The target is ribosomal RNA small subunit methyltransferase G from Sphingomonas.

Target sequence: MTEDEAKAWIEERFGLGGVAAMAAFAAIVLGETRQQNLIAPSTIDAIWSRHIVDSAQLIGFAGDEKDNRWIDIGSGAGFPGLVVAALTEREVWLVEPRKRRAAFLAETAATLGIGDRTHVVCGRIENMRQTAGIISARAVGPLTELFGWARDCSTPDTRWILPKGRSAREEVATAEREWHGVFHVEHSLTDPDSLIVLASEVSRR

Starting nanobody binder, numbered sequentially along the chain: QVQLQESGGGLVQAGGSLRLSCAASGSISSNYLPGWYRQAPGKQREFVAISYENFTYYAGSVKGRFTISRDNAKNTVYLQMNSLEPEDTAVYYCNVISRSGEYWGQGTQVTVSA

The predicted pose of the binder on its target:
């Protein structure tokens, strides 16, 4: 996916207002990433495909759930959490233990005009008691541990939307030894070798 | 092919005001996103303002002092800069994002003296 194709993809699904929000967000990330490592340097010239569309595609797996709350674990630079917050009307919690990253997320949400429905939690997910209809996490840890860490912020109705690499099917198999649930694995739009784990009805065996 | 030409830069004392203009020439689709960016010496290009209809995004450092606007009949984008500070000194670039591509102007220098 080229950068121009990624911008067209955002416009088709979220309108020019979505492209405007993502252009502002991309510029903010690109300005900050030299002062703290927000995104890999190899992806700077591909921020629209490798980060923006890579995040925004997760919105398509959000369904008709009644709970509009979304928790993004290990938000880092705000992918996917700030993308979801900017492109939808959802209430979003961004969980980030690093103080400087959490400050960046809060400032960015204010600049994007979404501060009233974006909640930055500077801390660990294990200490969070807010529940949500959707939980996302990009590059946080193995599925088995993630379900345990986030158990107090999930319910059986929570949908998990979890970007993973090539090992996603193996991680699901390992997680099923300890966890009941309905699991699906989908291909990413931005990388055919990247996989997205969709989980629901997750509970400890 | 779109060409963007900035104008209105110059030297101004702190507390002063300038209005930058960006005239677009060539063919632009009816759907486009104008913006302003700036680059100070030895620094990266940074976001200043982006506008689409009723949506306007400003960098925190300029919010409340700068205003982006556009005149679609003249195919022109403006940046009104008030209460200028020495840290606003930079080359200011006009940017347009459209379905046909992303376009940049050559830049106009703004210098704010103490």
């Amino acid at each position: 996916m080229t950068e121009d194709e990624a911008k067209a993809w955002i416009e088709e699904r979220f309108g020019l207002g979505g492209v405007a929000a993502m252009a502002a967000f991309a510029a903010i990330v690109l300005g900050e990433t030299r002062q703290q490592n927000l995104i890999a340097p190899s992806t700077i010239d591909a921020i629209w495909s490798r980060h923006i569309v890579d995040s925004a595609q997760l919105i398509g797996f959000a369904g008709d759930e009644k709970d509009n709350r979304w928790i993004d674990i290990g938000s880092g630079a705000g992918f996917p959490g700030l993308v979801v917050a900017a492109l939808t009307e959802r209430e979003v919690w961004l969980v980030e233990p690093r103080k400087r990253r959490a400050a960046f997320l809060a400032e960015t949400a204010a600049t994007l005009g979404i501060g009233d429905r974006t909640h930055v939690v500077c801390g660990r997910i294990e200490n969070m008691r807010q529940t949500a209809g959707i939980i996302s996490a990009r590059a946080v840890g193995p599925l088995t541990e993630l379900f345990g860490w986030a158990r107090d912020c999930s319910t059986p109705d929570t949908r998990w939307i979890l970007p993973k690499g090539r090992s996603a099917r193996e991680e699901v198999a390992t997680a099923e030894r300890e966890w009941h649930g309905v699991f699906h694995v989908e291909h990413s739009l931005t990388d055919p070798d990247s996989l997205i784990v969709l989980a629901s009805e997750v509970s400890r065996r | 092919q779109v060409q963007l030409q900035e104008s209105g830069g110059g030297l101004v004392q702190a507390g002063g005001s300038l209005r930058l203009s960006c005239a677009a020439s060539g063919s632009i689709s009816s759907n486009y996103l104008p913006g302003w960016y700036r680059q100070a010496p030895g620094k990266q290009r940074e976001f200043v303002a982006i506008s689409y209809e009723n949506f306007t995004y400003y960098a925190g450092s300029v919010k409340g002092r700068f205003t982006i606007s556009r005149d679609n009949a003249k195919n022109t984008v403006y940046l009104q800069m008030n209460s200028l500070e020495p840290e606003d000194t930079a080359v200011y670039y006009c940017n347009v994002i459209s379905r046909s591509g992303e376009y940049w102007g050559q830049g106009t220098q703004v210098t704010v003296s103490a």

All structures and outcomes here are computed predictions, not laboratory measurements.

The first mutant of the binder is p.Phe55Arg + p.Thr56Ile + p.Tyr57Phe, all in CDR2. Phe55 grazes target Gly17, Thr56 has no consistent contact, and Tyr57 rests on target Ala20, Ala21, Ala24 and Leu112. The mutant scores far above the starting design and becomes the reference, on which further edits are made and judged. Arg55 brushes target Gly17 and Ala21, Ile56 stays unengaged, and Phe57 covers the same nonpolar patch. That patch may suit a ring without a hydroxyl, but the three effects are not separated here.

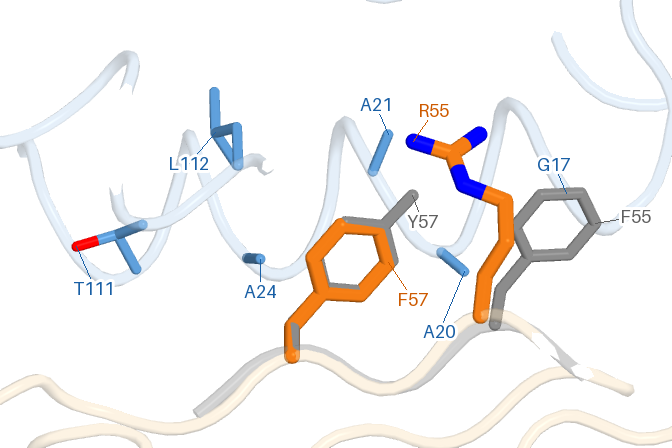
Edits p.Tyr57Phe and p.Phe55Arg, with old side chains gray, new ones orange, and target residues, including Gly17, Ala21 and Leu112, blue. Each close-up shows one of several predicted models, with close polar atoms joined by dashes; the text goes by what most predictions agree on, which may be fewer bonds.

In CDR1, p.Tyr32Asp replaces a ring that lightly touches target Leu16. Predicted affinity falls sharply. Asp32 makes no lasting contact with the target, though losing so faint a touch hardly explains the size of the drop.

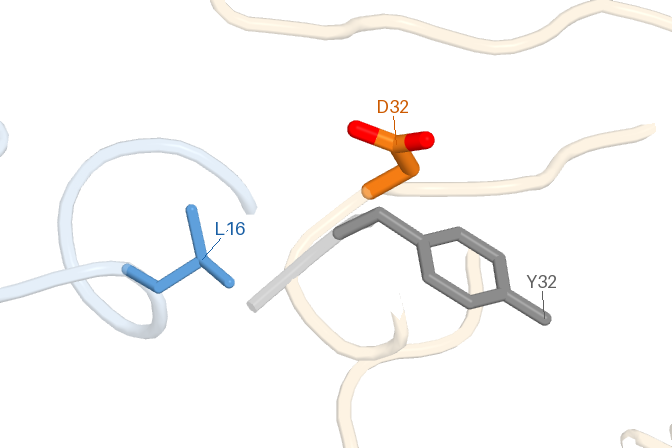
Edit p.Tyr32Asp beside target Leu16.

Next is p.Tyr32Thr + p.Tyr52Phe + p.Arg55Asn. Tyr32 grazes target Leu16, Tyr52 lies against target Leu16 and Gly17, and Arg55 brushes target Gly17 and Ala21. The combination scores far below the reference. Thr32 and Phe52 keep the old contacts, while Asn55 reaches only Gly17. These small differences do not identify a responsible edit.

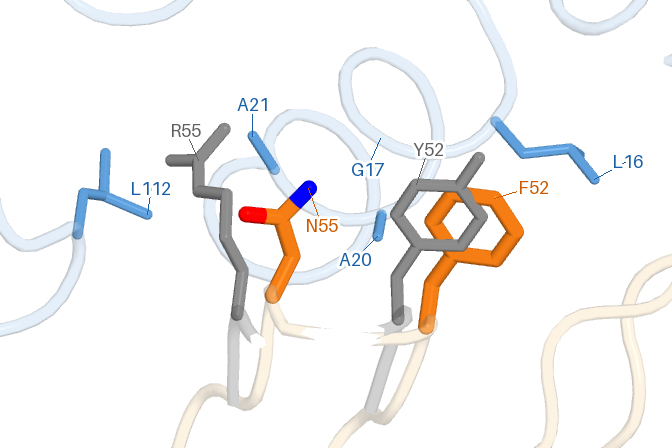
Edits p.Tyr52Phe and p.Arg55Asn near target Leu16, Gly17 and Ala21.

The edit p.Arg99Tyr changes a CDR3 residue that only skims target Glu11 in the current reference. Predicted binding is greatly reduced. Tyr99 skims the same glutamate, so the cost may lie in losing a positive charge near an acidic side chain.

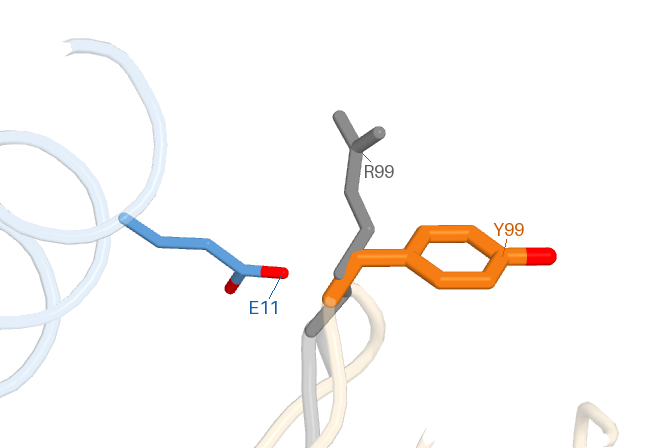
Edit p.Arg99Tyr beside target Glu11.

With p.Tyr58Pro, proline replaces a CDR2 residue in marginal contact with target Thr111. The edit is predicted to be deleterious. Pro58 retains that contact, but its constrained backbone and missing amide hydrogen may disturb the strand carrying binder Phe57.

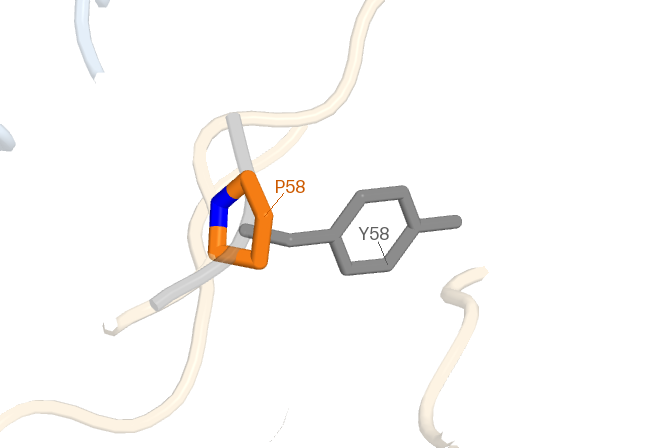
Edit p.Tyr58Pro, with no target residue near enough to draw.

Mutant p.Tyr32His puts a smaller, more polar ring where tyrosine brushes target Leu16. By the model, it is less likely to bind than the reference. His32 brushes Leu16 too, leaving the loss unexplained by contacts.

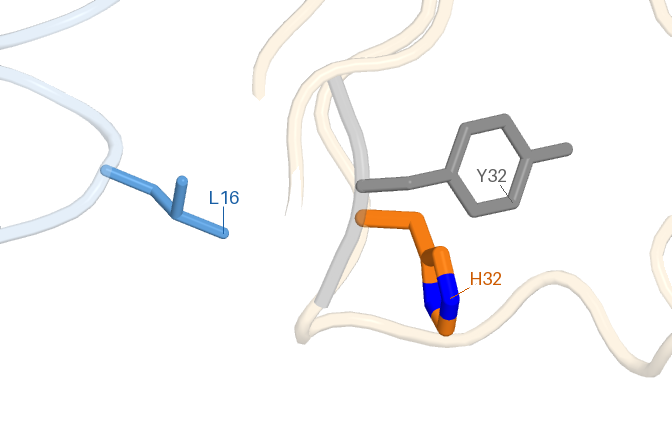
Edit p.Tyr32His next to target Leu16.

In p.Asn31Arg + p.Ile50Leu + p.Tyr58Trp, the replaced Ile50 sits on target Ala20, Ala23 and Ala24, while Asn31 and Tyr58 graze target Leu16 and Thr111, respectively. Predicted affinity falls steeply. Arg31 and Trp58 keep those light touches, and binder Arg55 gains a hydrogen bond to the backbone of target Leu112, but Leu50 loses Ala20. Leucine may fit the alanine surface less well, although its effect is not isolated.

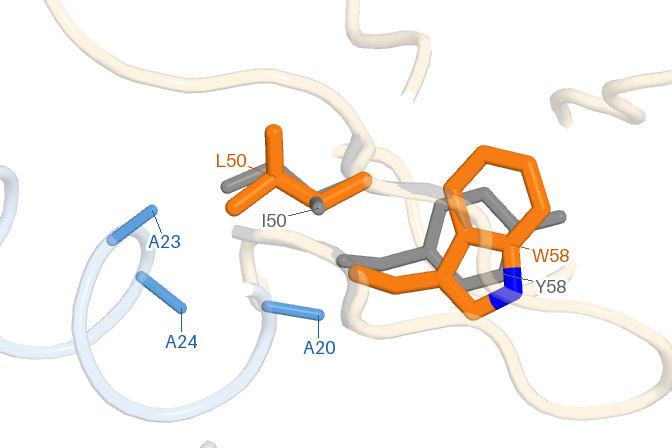
Edits p.Ile50Leu and p.Tyr58Trp with target Ala20, Ala23 and Ala24.

The edit p.Tyr52Gly removes a CDR2 side chain lying against target Leu16 and Gly17. Predicted binding is improved, and this mutant becomes the reference. Gly52 makes only faint contact with target Leu16 and Ala20. Less bulk, or greater backbone freedom, may let the loop settle better against the start of this target helix.

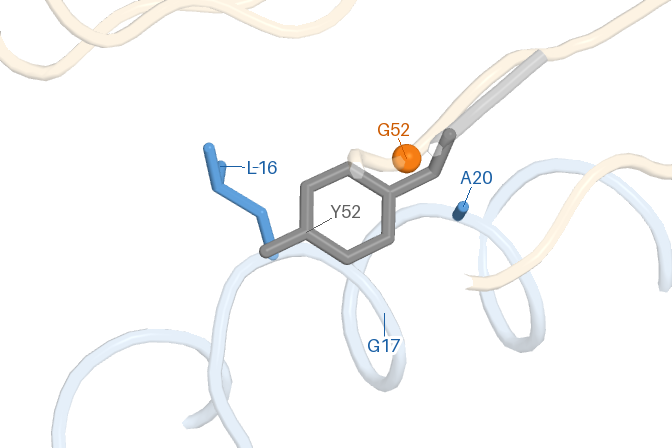
Edit p.Tyr52Gly near target Leu16, Gly17 and Ala20.

At the same position, p.Gly52Ile adds a branched side chain where glycine just reaches target Leu16 and Ala20. It scores far below the reference. Ile52 grazes both and target Gly17, while binder Phe47 loses target Ile28 and binder Arg55 loses a hydrogen bond to the backbone of target Ala86. Bulk here plausibly disturbs how the rest of the binder sits.

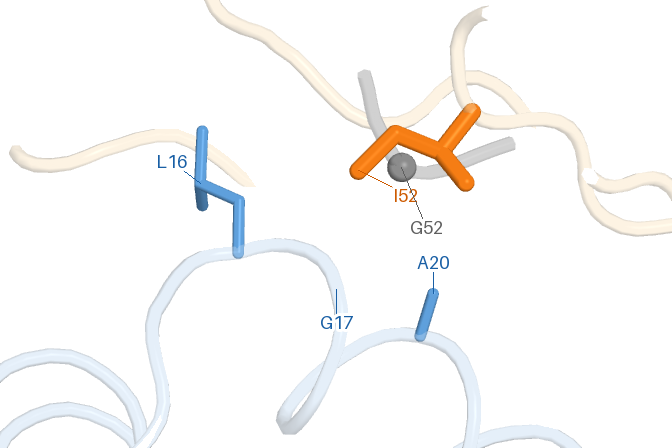
Edit p.Gly52Ile with target Leu16, Gly17 and Ala20.

Mutant p.Leu33Phe + p.Phe57Trp + p.Tyr58Phe spans CDR1 and CDR2. Leu33 contacts target Leu16, Val19 and Ala20; Phe57 covers target Ala20, Ala21, Ala24 and Leu112; Tyr58 skims target Thr111. The set is predicted to be strongly deleterious. In a shifted pose, Phe33 trades Val19 for target Gly17, Trp57 adds hydrogen bonds to the Thr111 and Leu112 backbone, and Phe58 still skims Thr111. Binder Arg55 and Ile97 gain packing, but Arg55 loses its bond to target Ala86 and binder Ile50 loses Ala20. The larger rings may displace the binder, at a cost the new contacts do not repay.

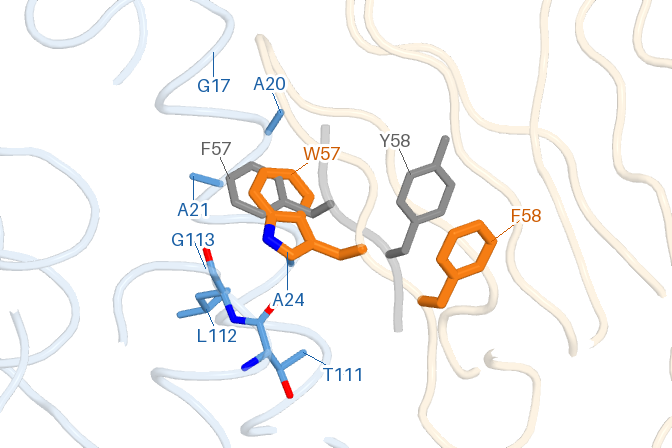
Edits p.Phe57Trp and p.Tyr58Phe near target Ala20, Ala24, Thr111 and Leu112.

Next comes p.Gly52Thr + p.Arg55His + p.Glu102Trp. Gly52 grazes target Leu16 and Ala20, Arg55 rests on target Gly17 and bonds to the target's Ala86 backbone, and Glu102 forms a salt bridge with target Lys7. Predicted binding is much reduced. The binder shifts, with Thr52 brushing Gly17 and Ala20, and His55 brushing target Thr111, Leu112 and Gly113. Trp102 lies against target Lys7, Val19, Ala23 and Trp48, while binder Leu33 loses Val19 and Ala20. The lost polar links and added bulk at binder position 52 could each contribute.

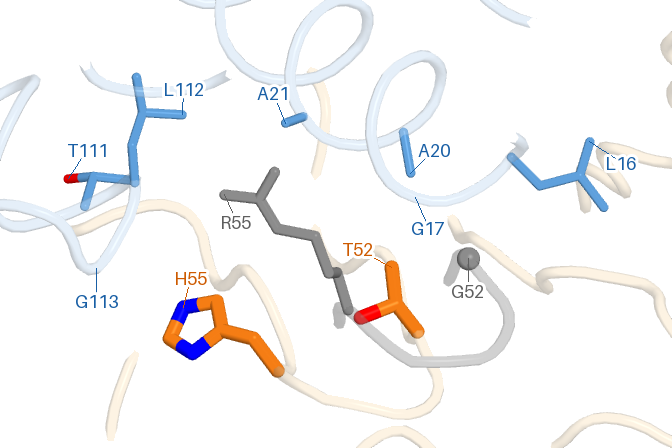
Edits p.Arg55His and p.Gly52Thr among target Leu16, Gly17, Ala20 and Leu112.

Alone, p.Arg55Tyr replaces the arginine that meets target Gly17 and bonds to the backbone of target Ala86. Predicted affinity falls. Tyr55 lies on target Leu112 and Gly113 instead; binder Glu53 gains Gly17, and binder Leu33 loses target Val19 and Ala20. Ring packing seems not to compensate for the arginine's hydrogen bond.

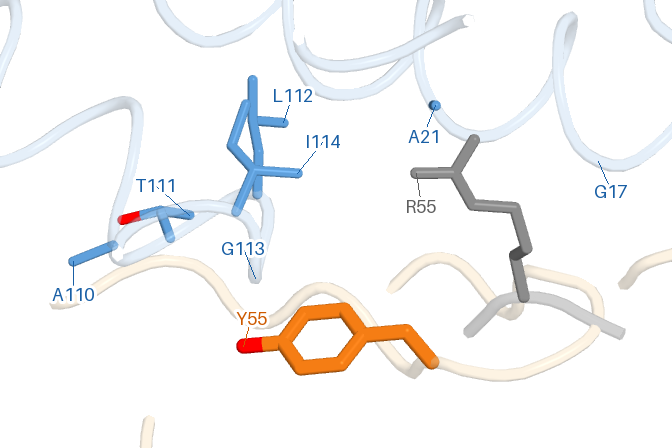
Edit p.Arg55Tyr near target Gly17, Leu112 and Gly113.

Mutant p.Tyr32Asp + p.Phe57Tyr + p.Ile97Arg alters all three CDRs. Tyr32 grazes target Leu16, Phe57 covers the target's alanine patch and Leu112, and Ile97 contacts target Lys7 and Val19. By the model, it is far less likely to bind. The binder cannot be placed reliably, so new contacts are unknown. Asp32 is costly alone on an earlier reference, and Arg97 might repel Lys7, but their shares are unresolved.

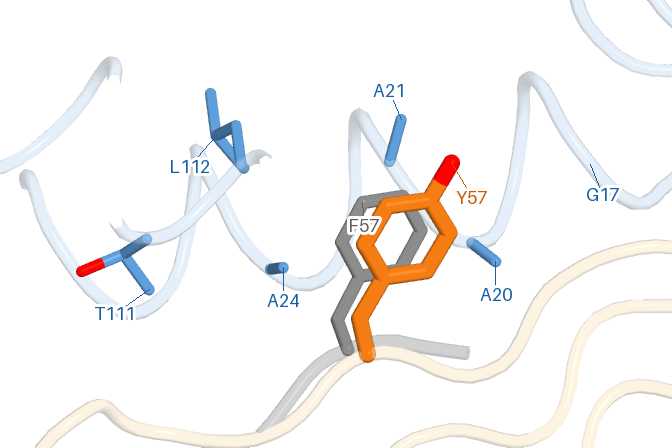
Edit p.Phe57Tyr, overlaid on the reference pose, near target Ala20, Ala21, Ala24 and Leu112.

The edit p.Ile50Phe introduces a ring where isoleucine meets target Ala20, Ala23 and Ala24. It scores far below the reference. No dependable arrangement of the complex emerges. Alanines allow a close approach to the helix, probably leaving too little room here for phenylalanine.

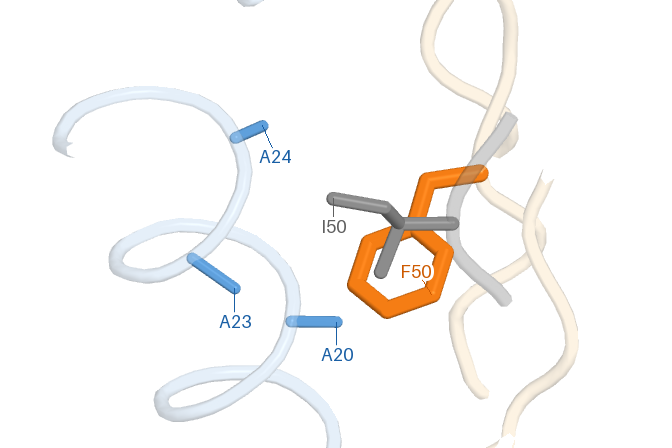
Edit p.Ile50Phe with target Ala20, Ala23 and Ala24.

With p.Leu33Val, the side chain against target Leu16, Val19 and Ala20 gets shorter. The edit is predicted to be beneficial and is carried into the reference. Val33 keeps all three partners, and binder Glu53 gains hydrogen bonds to the backbone of target Leu16 and Gly17. The smaller residue may let Glu53 reach the start of the helix, where free amide groups suit a carboxylate.

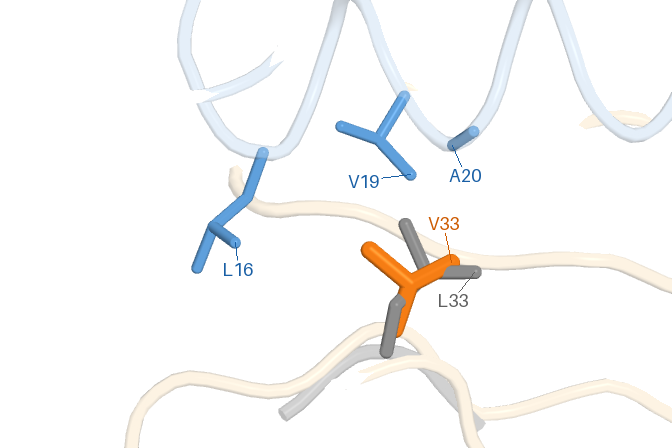
Edit p.Leu33Val against target Leu16, Val19 and Ala20.

Mutant p.Tyr32Glu places an acid where tyrosine lightly touches target Leu16. Predicted binding is essentially unchanged, and the reference keeps Tyr32. Glu32 makes the same light touch. Contacts do not explain why it is tolerated when histidine is not, though the reference differs between those mutants.

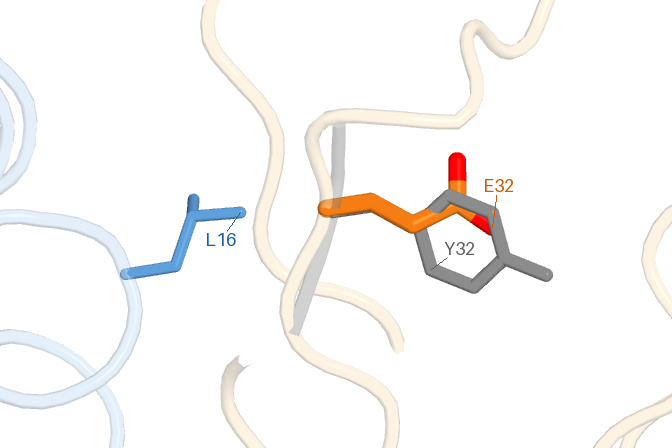
Edit p.Tyr32Glu beside target Leu16.

Next door, p.Asn31Phe replaces another residue that just reaches target Leu16. The edit is predicted to be neutral and is not kept. Phe31 lies more fully against Leu16, suggesting that extra packing at this spot adds little.

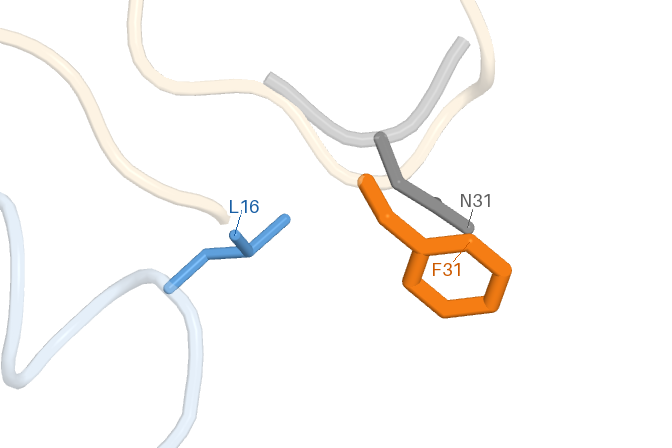
Edit p.Asn31Phe next to target Leu16.

The edit p.Arg55Phe restores the starting residue. Arg55 rests on target Gly17 and bonds to the backbone of target Ala86, close to the like charge of target Arg117. Predicted affinity falls sharply. Phe55 contacts target Leu16, Gly17 and Ala20, but binder Glu53 loses its backbone bonds and binder Gln44 its hydrogen bond to target Arg34. Arginine likely helps hold an orientation that supports these links, despite the nearby positive charge.

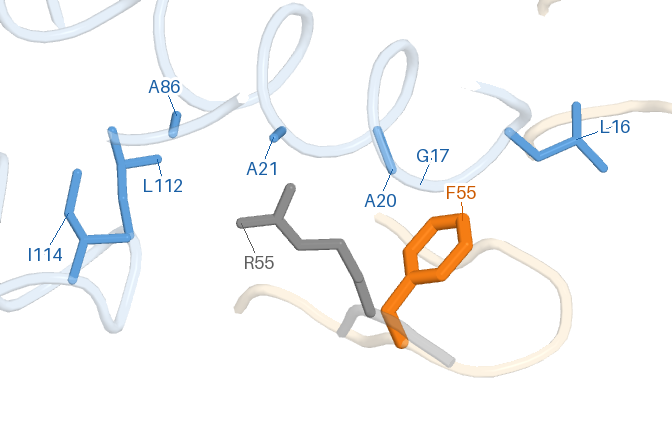
Edit p.Arg55Phe among target Leu16, Gly17, Ala20 and Ala86.

The best design carries p.Leu33Val + p.Tyr52Gly + p.Phe55Arg + p.Thr56Ile + p.Tyr57Phe. It scores far above the start, with a confidently predicted interface.

Final binder sequence: QVQLQESGGGLVQAGGSLRLSCAASGSISSNYVPGWYRQAPGKQREFVAISGENRIFYAGSVKGRFTISRDNAKNTVYLQMNSLEPEDTAVYYCNVISRSGEYWGQGTQVTVSA

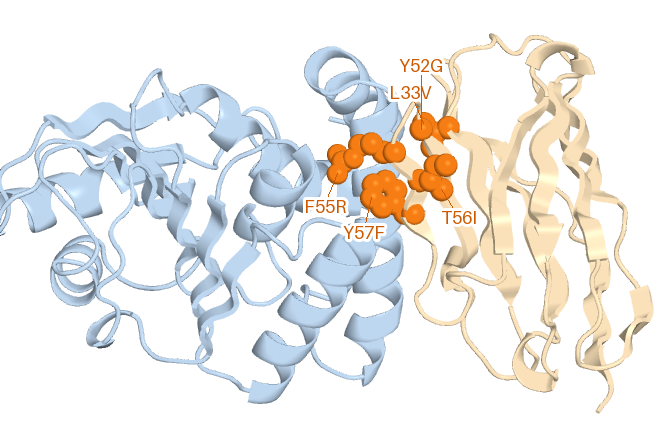
The whole final complex, target pale blue and binder pale orange, with side chains that differ from the start as orange spheres.

The predictions favor a closely fitted nonpolar face against the target's alanine-rich helix. Binder Val33 covers target Leu16, Val19 and Ala20, and binder Ile50 covers target Ala20, Ala23 and Ala24, both with compact aliphatic side chains. The rings of binder Phe47 and Phe57 span from that helix to target Thr111 and Leu112, respectively. At binder position 52, glycine fares best of the residues tried.

Around this face, the predictions favor polar links: binder Arg55 to the backbone of target Ala86, binder Glu53 to that of target Leu16 and Gly17, and binder Arg99 to target Glu11. The modelled interface also pairs binder Glu102 with target Lys7 and binder Gln44 with target Arg34, although Gln44, Phe47, Glu53 and Glu102 are never edited alone. On the binder, the predictions argue against added bulk at 50 or 52, aromatic replacements for Arg55 or Arg99, proline at 58, and aspartate or histidine at 32. Larger rings at 33 and 57 are suspect, though tried only in combination.